Antibody changes against a DUF2922 domain-containing protein from Mahella

The starting design is an antibody Fv that meets this target through its heavy-chain loops. All structures and outcomes here are computed predictions, with no experiments behind them.

Target: MENVLELLFENAAGRAFRITLNDPKPDLTPAQIQSAMALVLSNDIFDLEAGPYTISGANIITTDTTPIELA

Starting design: VH: EVQLVESGGGLVQPGGSLRLSCAASGFIFREYSMHWVRQAPGKGLEWVASILTVLDKESYADSVKGRFTISADTSKNTAYLQMNSLRAEDTAVYYCARARLHYRKGGGQIMDSSLDYWGQGTLVTVSS VL: DIQMTQSPSSLSASVGDRVTITCRASQSIDDDLAWYQQKPGKAPKLLIYSASSLQSGVPSRFSGSRSGTDFTLTISSLQPEDFATYYCQQYYSSPWTFGQGTKVEIK

In silico complex, binder last:
């Protein structure tokens, strides 16, 4: 079972920006995630076009693989 | 001025515990990950653990998993390494270091980068 | 785990020599490689990041390059203060791994 935290942002023009983190802590709260997203928006690592971005959402993407035994 | 100051090293018996601290100043602590890297006497560098302070994501070398715990207190700009069940092979100078957050555009992932500032280290000796 | 194989393990050189140290990754690591310098009794110091980018305050005689999974640190004209041990490190994926080190000694 694999988990990925997905952080979603968009600007006024609808351009999306997506950041992921593999294997996030299982006990992250919505408040912790929102605080991290605010830090991302304030950080200089983004090359922003078409104005400022805002938070549009966050997801935990879970992938579970069940092997099928073949005769 | 960026500073990283380690403390908490010392002599401890096998099976014992120590807690190392790394006090940071001169930068925005949440914009970096914090790392512990150790160096046994006369040996090379070995990465031990790291924490992404922004989301408290911990990572560990296999040699220390289950025995060591890294943590950070952003209100004190301090990272910690709790070392339990210590063994003779844990004897080393323990350095703390910081890494700027790295963004891999192709995959959209937040990751660590290079270790651009290091503390002067604190010696841990595990001996009977 | 990504293995970093560093060579040579040691070398002797004179002041003014051109010195080359290599590091090979066991798999692709993009440009996520750093070079560090360590003098006895001191903490490591970052020289090169992103394979070829010079860290602020590092003399321009230091340079880094990449060819596939082979990475090179070059000192164009060795100075007395450059006698040290040098380490490469990948930061592409956890666990972050170091090469075994290259000791540069006075000939």
């Amino acid at each position: 079972m694999e988990n990925v935290l997905e952080l979603l942002f968009e600007n006024a023009a609808g351009r999306a920006f997506r950041i992921t983190l593999n294997d996030p802590k299982p006990d992250l709260t919505p408040a912790q995630i929102q605080s991290a997203m605010a830090l991302v928006l304030s950080n200089d690592i983004f090359d922003l076009e078409a104005g400022p971005y805002t938070i549009s959402g966050a997801n935990i993407i879970t992938t579970d693989t069940t092997p099928i035994e073949l005769a | 001025e960026v500073q990283l100051v380690e403390s908490g090293g010392g002599l401890v018996q096998p099976g014992g515990s120590l807690r190392l601290s790394c006090a940071a100043s001169g930068f925005i602590f949440r914009e970096y990950s914090m790392h512990w890297v150790r160096q046994a006497p006369g040996k090379g560098l070995e990465w031990v653990a790291s924490i992404l302070t922004v989301l408290d994501k911990e990572s560990y070398a296999d040699s220390v998993k289950g025995r060591f715990t890294i943590s950070a207190d952003t209100s004190k700009n301090t990272a910690y390494l709790q070392m339990n069940s210590l063994r003779a092979e844990d004897t080393a100078v323990y350095y703390c270091a910081r890494a700027r957050l790295h963004y891999r555009k192709g995959g959209g992932q937040i990751m660590d980068s290079s270790l651009d500032y290091w503390g002067q280290g604190t010696l841990v000796t595990v001996s009977s | 785990d990504i293995q970093m194989t560093q060579s040579p393990s040691s070398l002797s050189a004179s002041v003014g020599d051109r010195v080359t140290i290599t590091c090979r990754a066991s798999q692709s690591i993009d440009d996520d490689l750093a070079w560090y310098q360590q003098k006895p009794g001191k903490a490591p110091k970052l020289l090169i990041y992103s394979a070829s980018s010079l860290q602020s305050g590092v003399p321009s005689r230091f340079s880094g390059s990449r060819s596939g999974t082979d990475f090179t640190l070059t000192i164009s004209s060795l100075q007395p203060e450059d006698f040290a041990t040098y380490y490469c490190q990948q930061y592409y994926s956890s666990p972050w791994t170091f090469g075994q080190g290259t000791k540069v000694e006075i000939k």

H: and L: mark the binder's heavy and light chains, each numbered sequentially; unprefixed residues belong to the target. In CDR-H2, H:L52, H:V54 and H:L55 cover a hydrophobic patch formed by L5, L21, L28, A36 and L39, while H:K57 hydrogen-bonds to the backbone of N22. In CDR-H1, H:R30 meets S35 and L39. CDR-H3 follows a target strand: H:G108 and H:I110 pair backbone to backbone with T20, H:Y103 rests against F17 and I19, and H:I110 also contacts I19.

Each mutant is made from, and compared with, the template: the best design so far.

1. Problem: Does H:G108->M compromise predicted recognition of the target? Solution: Yes, recognition is compromised. The glycine bonds to T20 through its backbone, whereas the mutant cannot be placed reliably. Methionine adds bulk and restricts the backbone, but there are no new contacts to explain the loss.

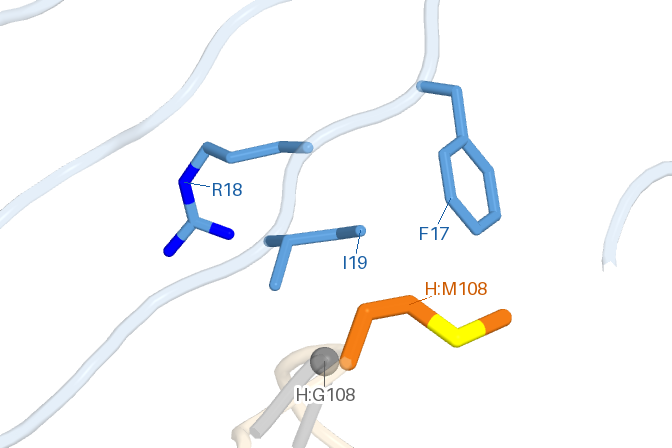
H:G108->M beside F17, R18 and I19, with the old side chain in gray, the new in orange and target residues in blue. These views use one predicted model apiece and draw its polar contacts as dashes; a bond that most other predictions lack is treated as absent in the text.

2. Problem: I need a predicted binder at least as good as the template. Does H:D56->R/H:G108->Y clear that bar? Solution: No, it falls far short. H:D56 grazes K25 and Q32, and H:G108 pairs with T20; the mutant has no dependable fit. Arginine might repel K25, but neither change can be singled out.

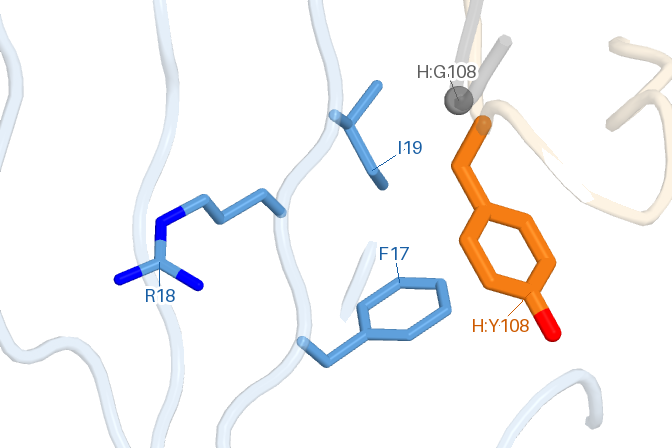
H:G108->Y beside target F17, R18 and I19.

3. Problem: Is H:L55->H/H:D56->E predicted to bind worse than the template? Solution: Yes, far worse. H:L55 nestles among L5, L21, L28 and A36, and the mutant's position is uncertain. Polar histidine probably suits that greasy patch poorly, although the longer acid near K25 may contribute.

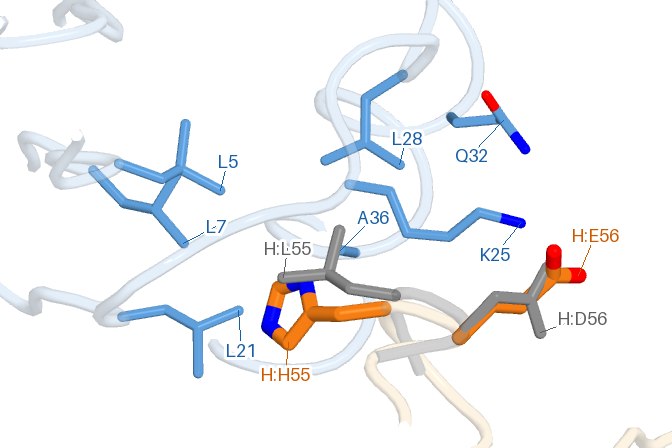
H:L55->H/H:D56->E laid onto the template's pose, near target L5, L21, K25, L28 and A36.

4. Problem: Briefly, how is H:G107->R expected to fare against the target? Solution: About equally, so the template stays. Glycine only brushes R18 and T20, and arginine finds no lasting partner, which may explain the indifference. H:Q109 gains contact with T20, without evident benefit.

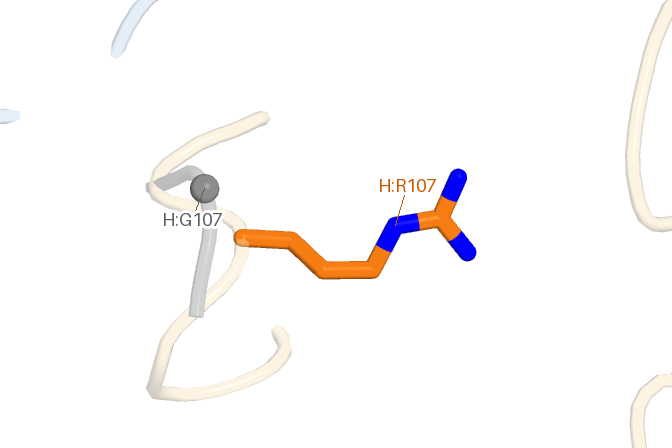
H:G107->R, with no target residue close enough to draw.

5. Problem: Does H:G106->P/H:G108->Q raise, lower or preserve computed binding? Solution: It preserves it, and the template stays. H:106 has no stable target contact either way. Glutamine keeps the T20 pairing, lies against F17 and R18, and hydrogen-bonds to the R18 backbone. H:D56 also reaches K25, and H:G107 bonds to T20. Extra contacts need not make a better design.

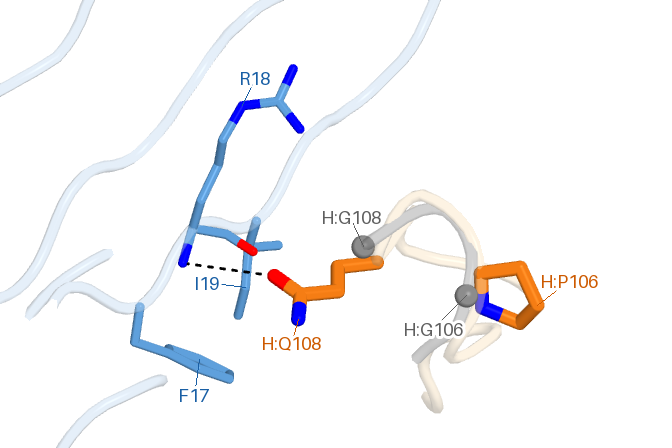
H:G106->P/H:G108->Q with target F17, R18 and I19.

6. Problem: Is H:L52->T/H:L55->I predicted to hold the target as well as before? Solution: No, far less well. The leucines both touch L21, and no convincing arrangement emerges without them. Both replacements branch next to the backbone, and threonine is smaller and more polar, so either could spoil the hydrophobic fit.

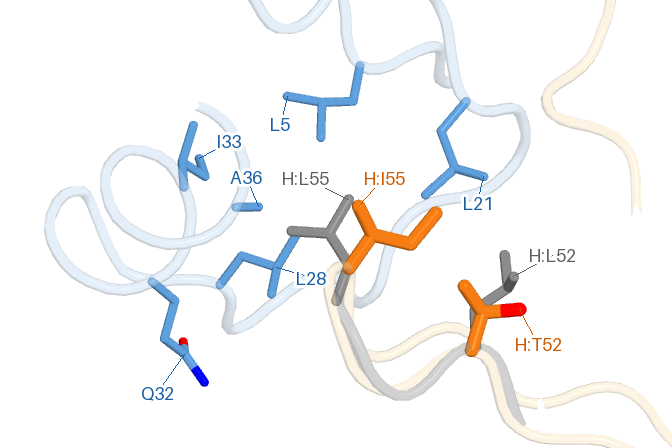
H:L52->T/H:L55->I laid onto the template's pose, near target L5, L21, L28 and A36.

7. Problem: Does H:G107->Y/H:I110->Y compromise modelled recognition? Solution: Yes, severely. H:G107 is peripheral, whereas H:I110 sits on I19 and pairs with T20. The mutant has no reliable placement. A large ring at H:110 may crowd the strand, though the two changes are not separated here.

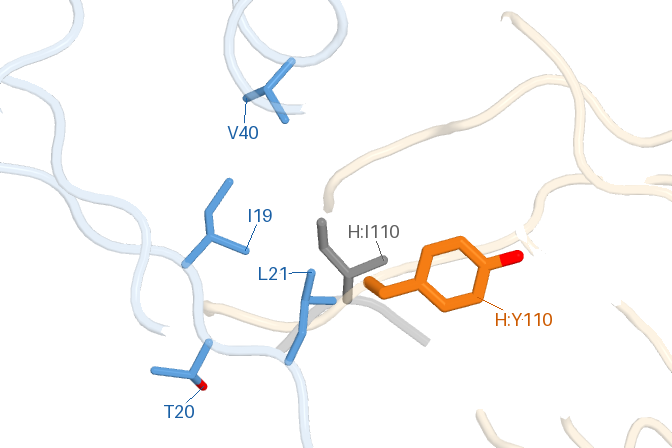
H:I110->Y beside target I19, T20, L21 and V40.

8. Problem: The bar is predicted binding at least equal to the template's. Does H:I110->L clear it? Solution: Yes, and surpasses it, becoming the template. The T20 backbone pairing survives while the side chain shifts from I19 to L21, and H:D56 settles against K25. Leucine has the same size but branches farther out, so shape probably accounts for the gain.

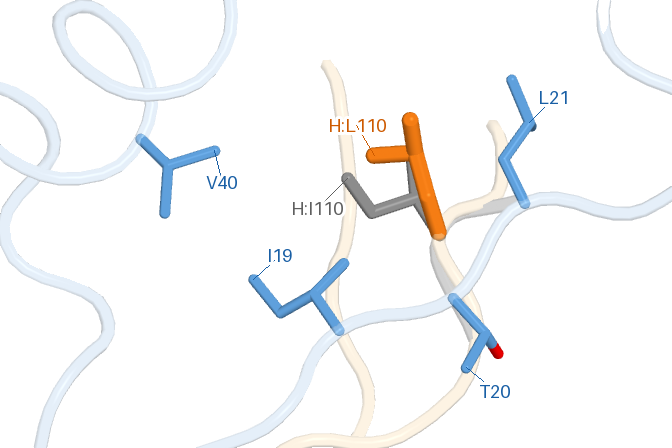
H:I110->L beside target I19, T20, L21 and V40.

9. Problem: Is H:K57->Y/H:G108->M expected to bind worse than the template? Solution: Yes, worse. Tyrosine keeps lysine's contacts with L21 and N22 and adds P24. Methionine keeps the T20 pairing, bonds further to T20 and touches R18. However, H:L52 leaves L21, a loss that may outweigh these additions.

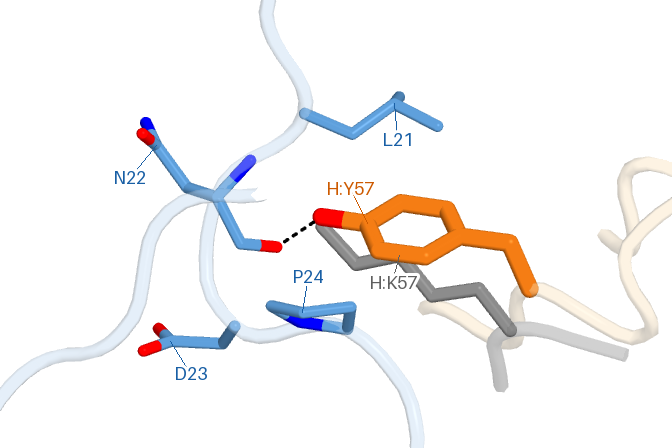
H:K57->Y beside target L21, N22, D23 and P24.

10. Problem: How does H:G107->M/H:Q109->F fare in the prediction? Solution: It fares worse. Methionine loses glycine's faint touch on R18. Phenylalanine leans on T20, where glutamine only skims T20 and N22, and H:E58 gains a salt bridge to K25. These contacts do not explain the decline.

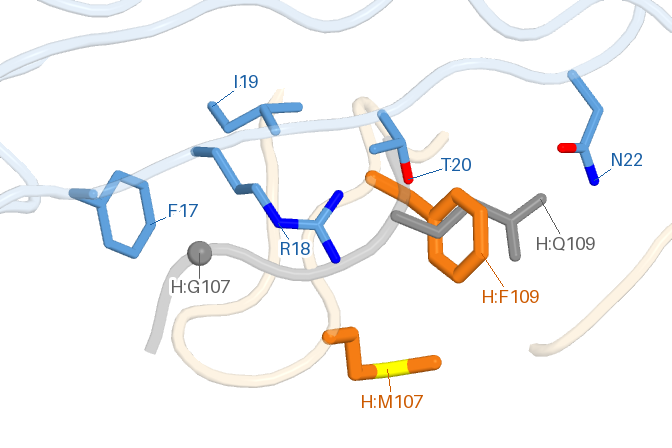
H:G107->M/H:Q109->F with target F17, R18, I19, T20 and N22.

11. Problem: Indicate whether H:L55->I raises, lowers or preserves predicted binding. Solution: It lowers it sharply. Leucine contacts L5, L28 and A36 in this template, and the isoleucine mutant cannot be positioned with confidence. Both are hydrophobic, so the patch seems to select for shape. This change alone might have sufficed to undo mutant 6.

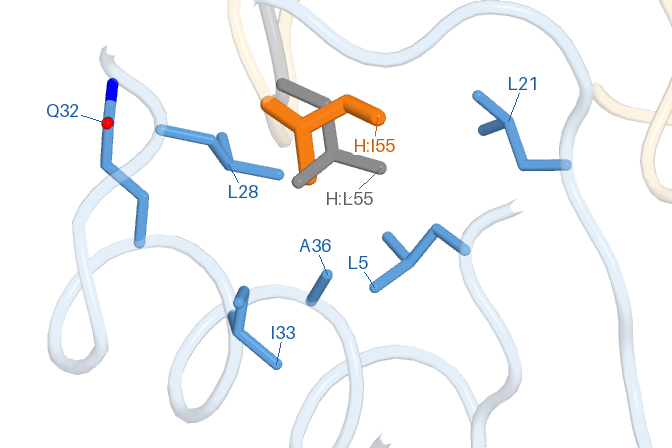
H:L55->I among target L5, L21, L28 and A36.

12. Problem: Is H:L52->N expected to hold onto the target as well as the template does? Solution: No, much less well. Leucine rests on L21, while asparagine yields no trustworthy fit. A polar amide is probably a poor partner for that hydrocarbon side chain, consistent with the threonine in mutant 6.

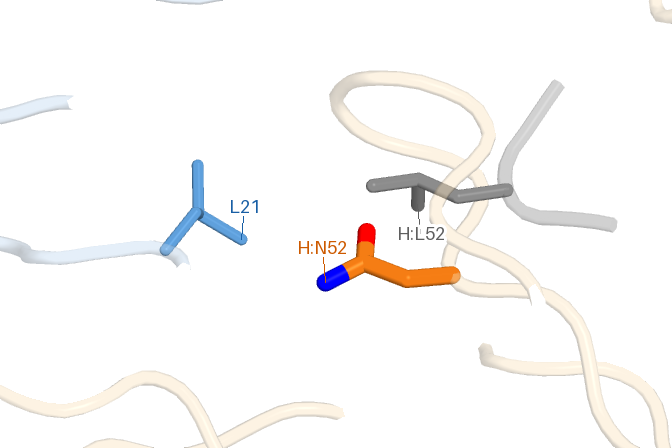
H:L52->N beside target L21.

13. Problem: Does H:G107->L compromise predicted recognition? Solution: No, recognition is essentially unaffected, and the template stays. A glancing contact moves from R18 to T20, and the H:G108 backbone gains a hydrogen bond to T20. As with arginine, the side chain seems to have little to grip.

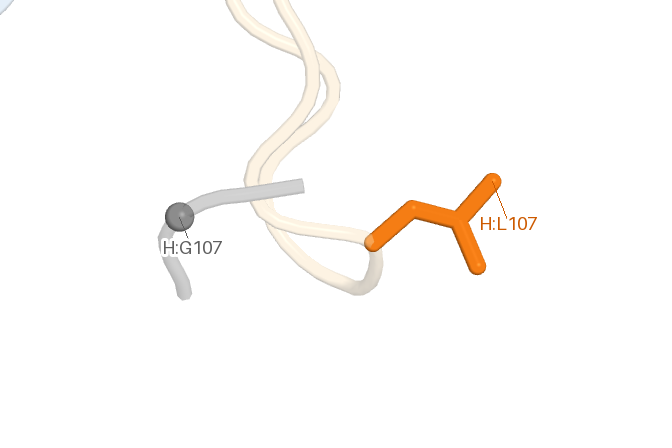
H:G107->L, with the old binder laid onto the new pose and no target residue near enough to draw.

14. Problem: I need to match the template's computed binding at least. Does H:E31->L manage that? Solution: Yes, and surpasses it, so the change is kept. Glutamate touches L39; leucine spans L39, N43 and I45. Elsewhere, H:L110 gains I19 as H:Y103 releases it. Replacing a charge with hydrocarbon plausibly suits this largely nonpolar surface where helix meets loop.

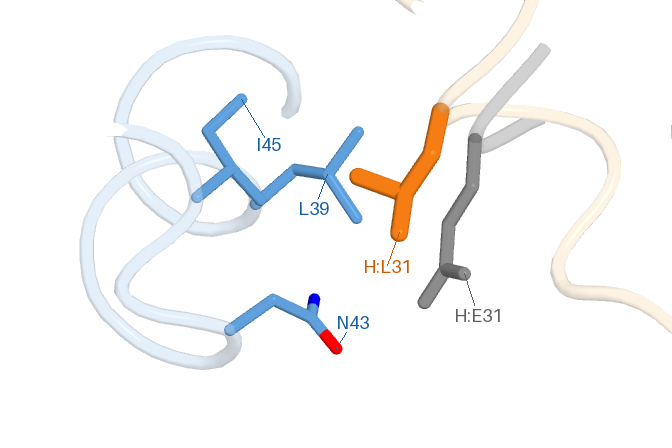
H:E31->L beside target L39, N43 and I45.

15. Problem: Is H:R104->S/H:G108->M predicted to bind worse than the template? Solution: No, better, and both changes are kept. H:104 has no lasting target contact before or after. Methionine retains glycine's T20 pairing, adds backbone pairing with R18, and covers F17, I19 and I45. H:G106 also pairs with R18, H:Y103 bonds to the I45 backbone, and H:I28 reaches N43. Meanwhile H:R30 loses S35, H:L31 loses I45 and H:L55 loses L28. Since mutants 1 and 9 fare worse with the same methionine, its value probably depends on context, perhaps H:S104 or H:L31; neither new change earns the credit alone.

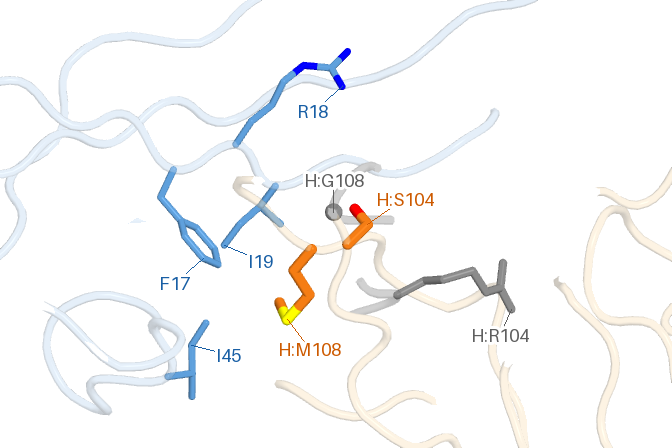
H:R104->S/H:G108->M with target F17, R18, I19 and I45.

The best design overall carries H:E31->L/H:R104->S/H:G108->M/H:I110->L. Its predicted binding is far better than the starting design's, with moderate confidence in the modelled interface.

Final design: VH: EVQLVESGGGLVQPGGSLRLSCAASGFIFRLYSMHWVRQAPGKGLEWVASILTVLDKESYADSVKGRFTISADTSKNTAYLQMNSLRAEDTAVYYCARARLHYSKGGMQLMDSSLDYWGQGTLVTVSS VL: DIQMTQSPSSLSASVGDRVTITCRASQSIDDDLAWYQQKPGKAPKLLIYSASSLQSGVPSRFSGSRSGTDFTLTISSLQPEDFATYYCQQYYSSPWTFGQGTKVEIK

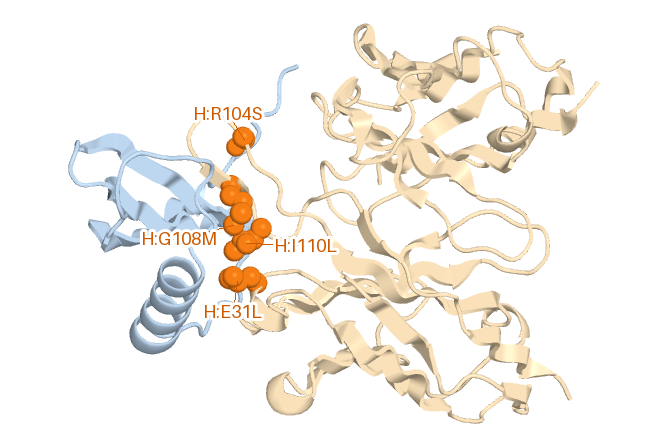
The whole final complex, target in pale blue and binder in pale orange, with side chains that differ from the start as orange spheres.

The predictions favor well-shaped hydrophobic side chains alongside backbone pairing with the target strand at R18 and T20. In CDR-H2, that means leucine at H:52 against L21 and at H:55 against L5, L21 and A36, supported by H:V54 on the helix, H:D56 in a salt bridge with K25, and H:K57 at N22. Leucine is also preferred at H:31, over L39 and N43, and at H:110, over I19 and L21. Methionine at H:108 is favored only in the company of H:S104 and the earlier leucine changes.

The predictions argue against polar replacements at H:52 and even isoleucine at H:55. Aromatic replacements at H:57 and H:107 through H:110 appear only in poorer double mutants, so they warrant caution without individual blame. Enlarging H:107 shows no benefit, and added contacts alone do not assure improvement.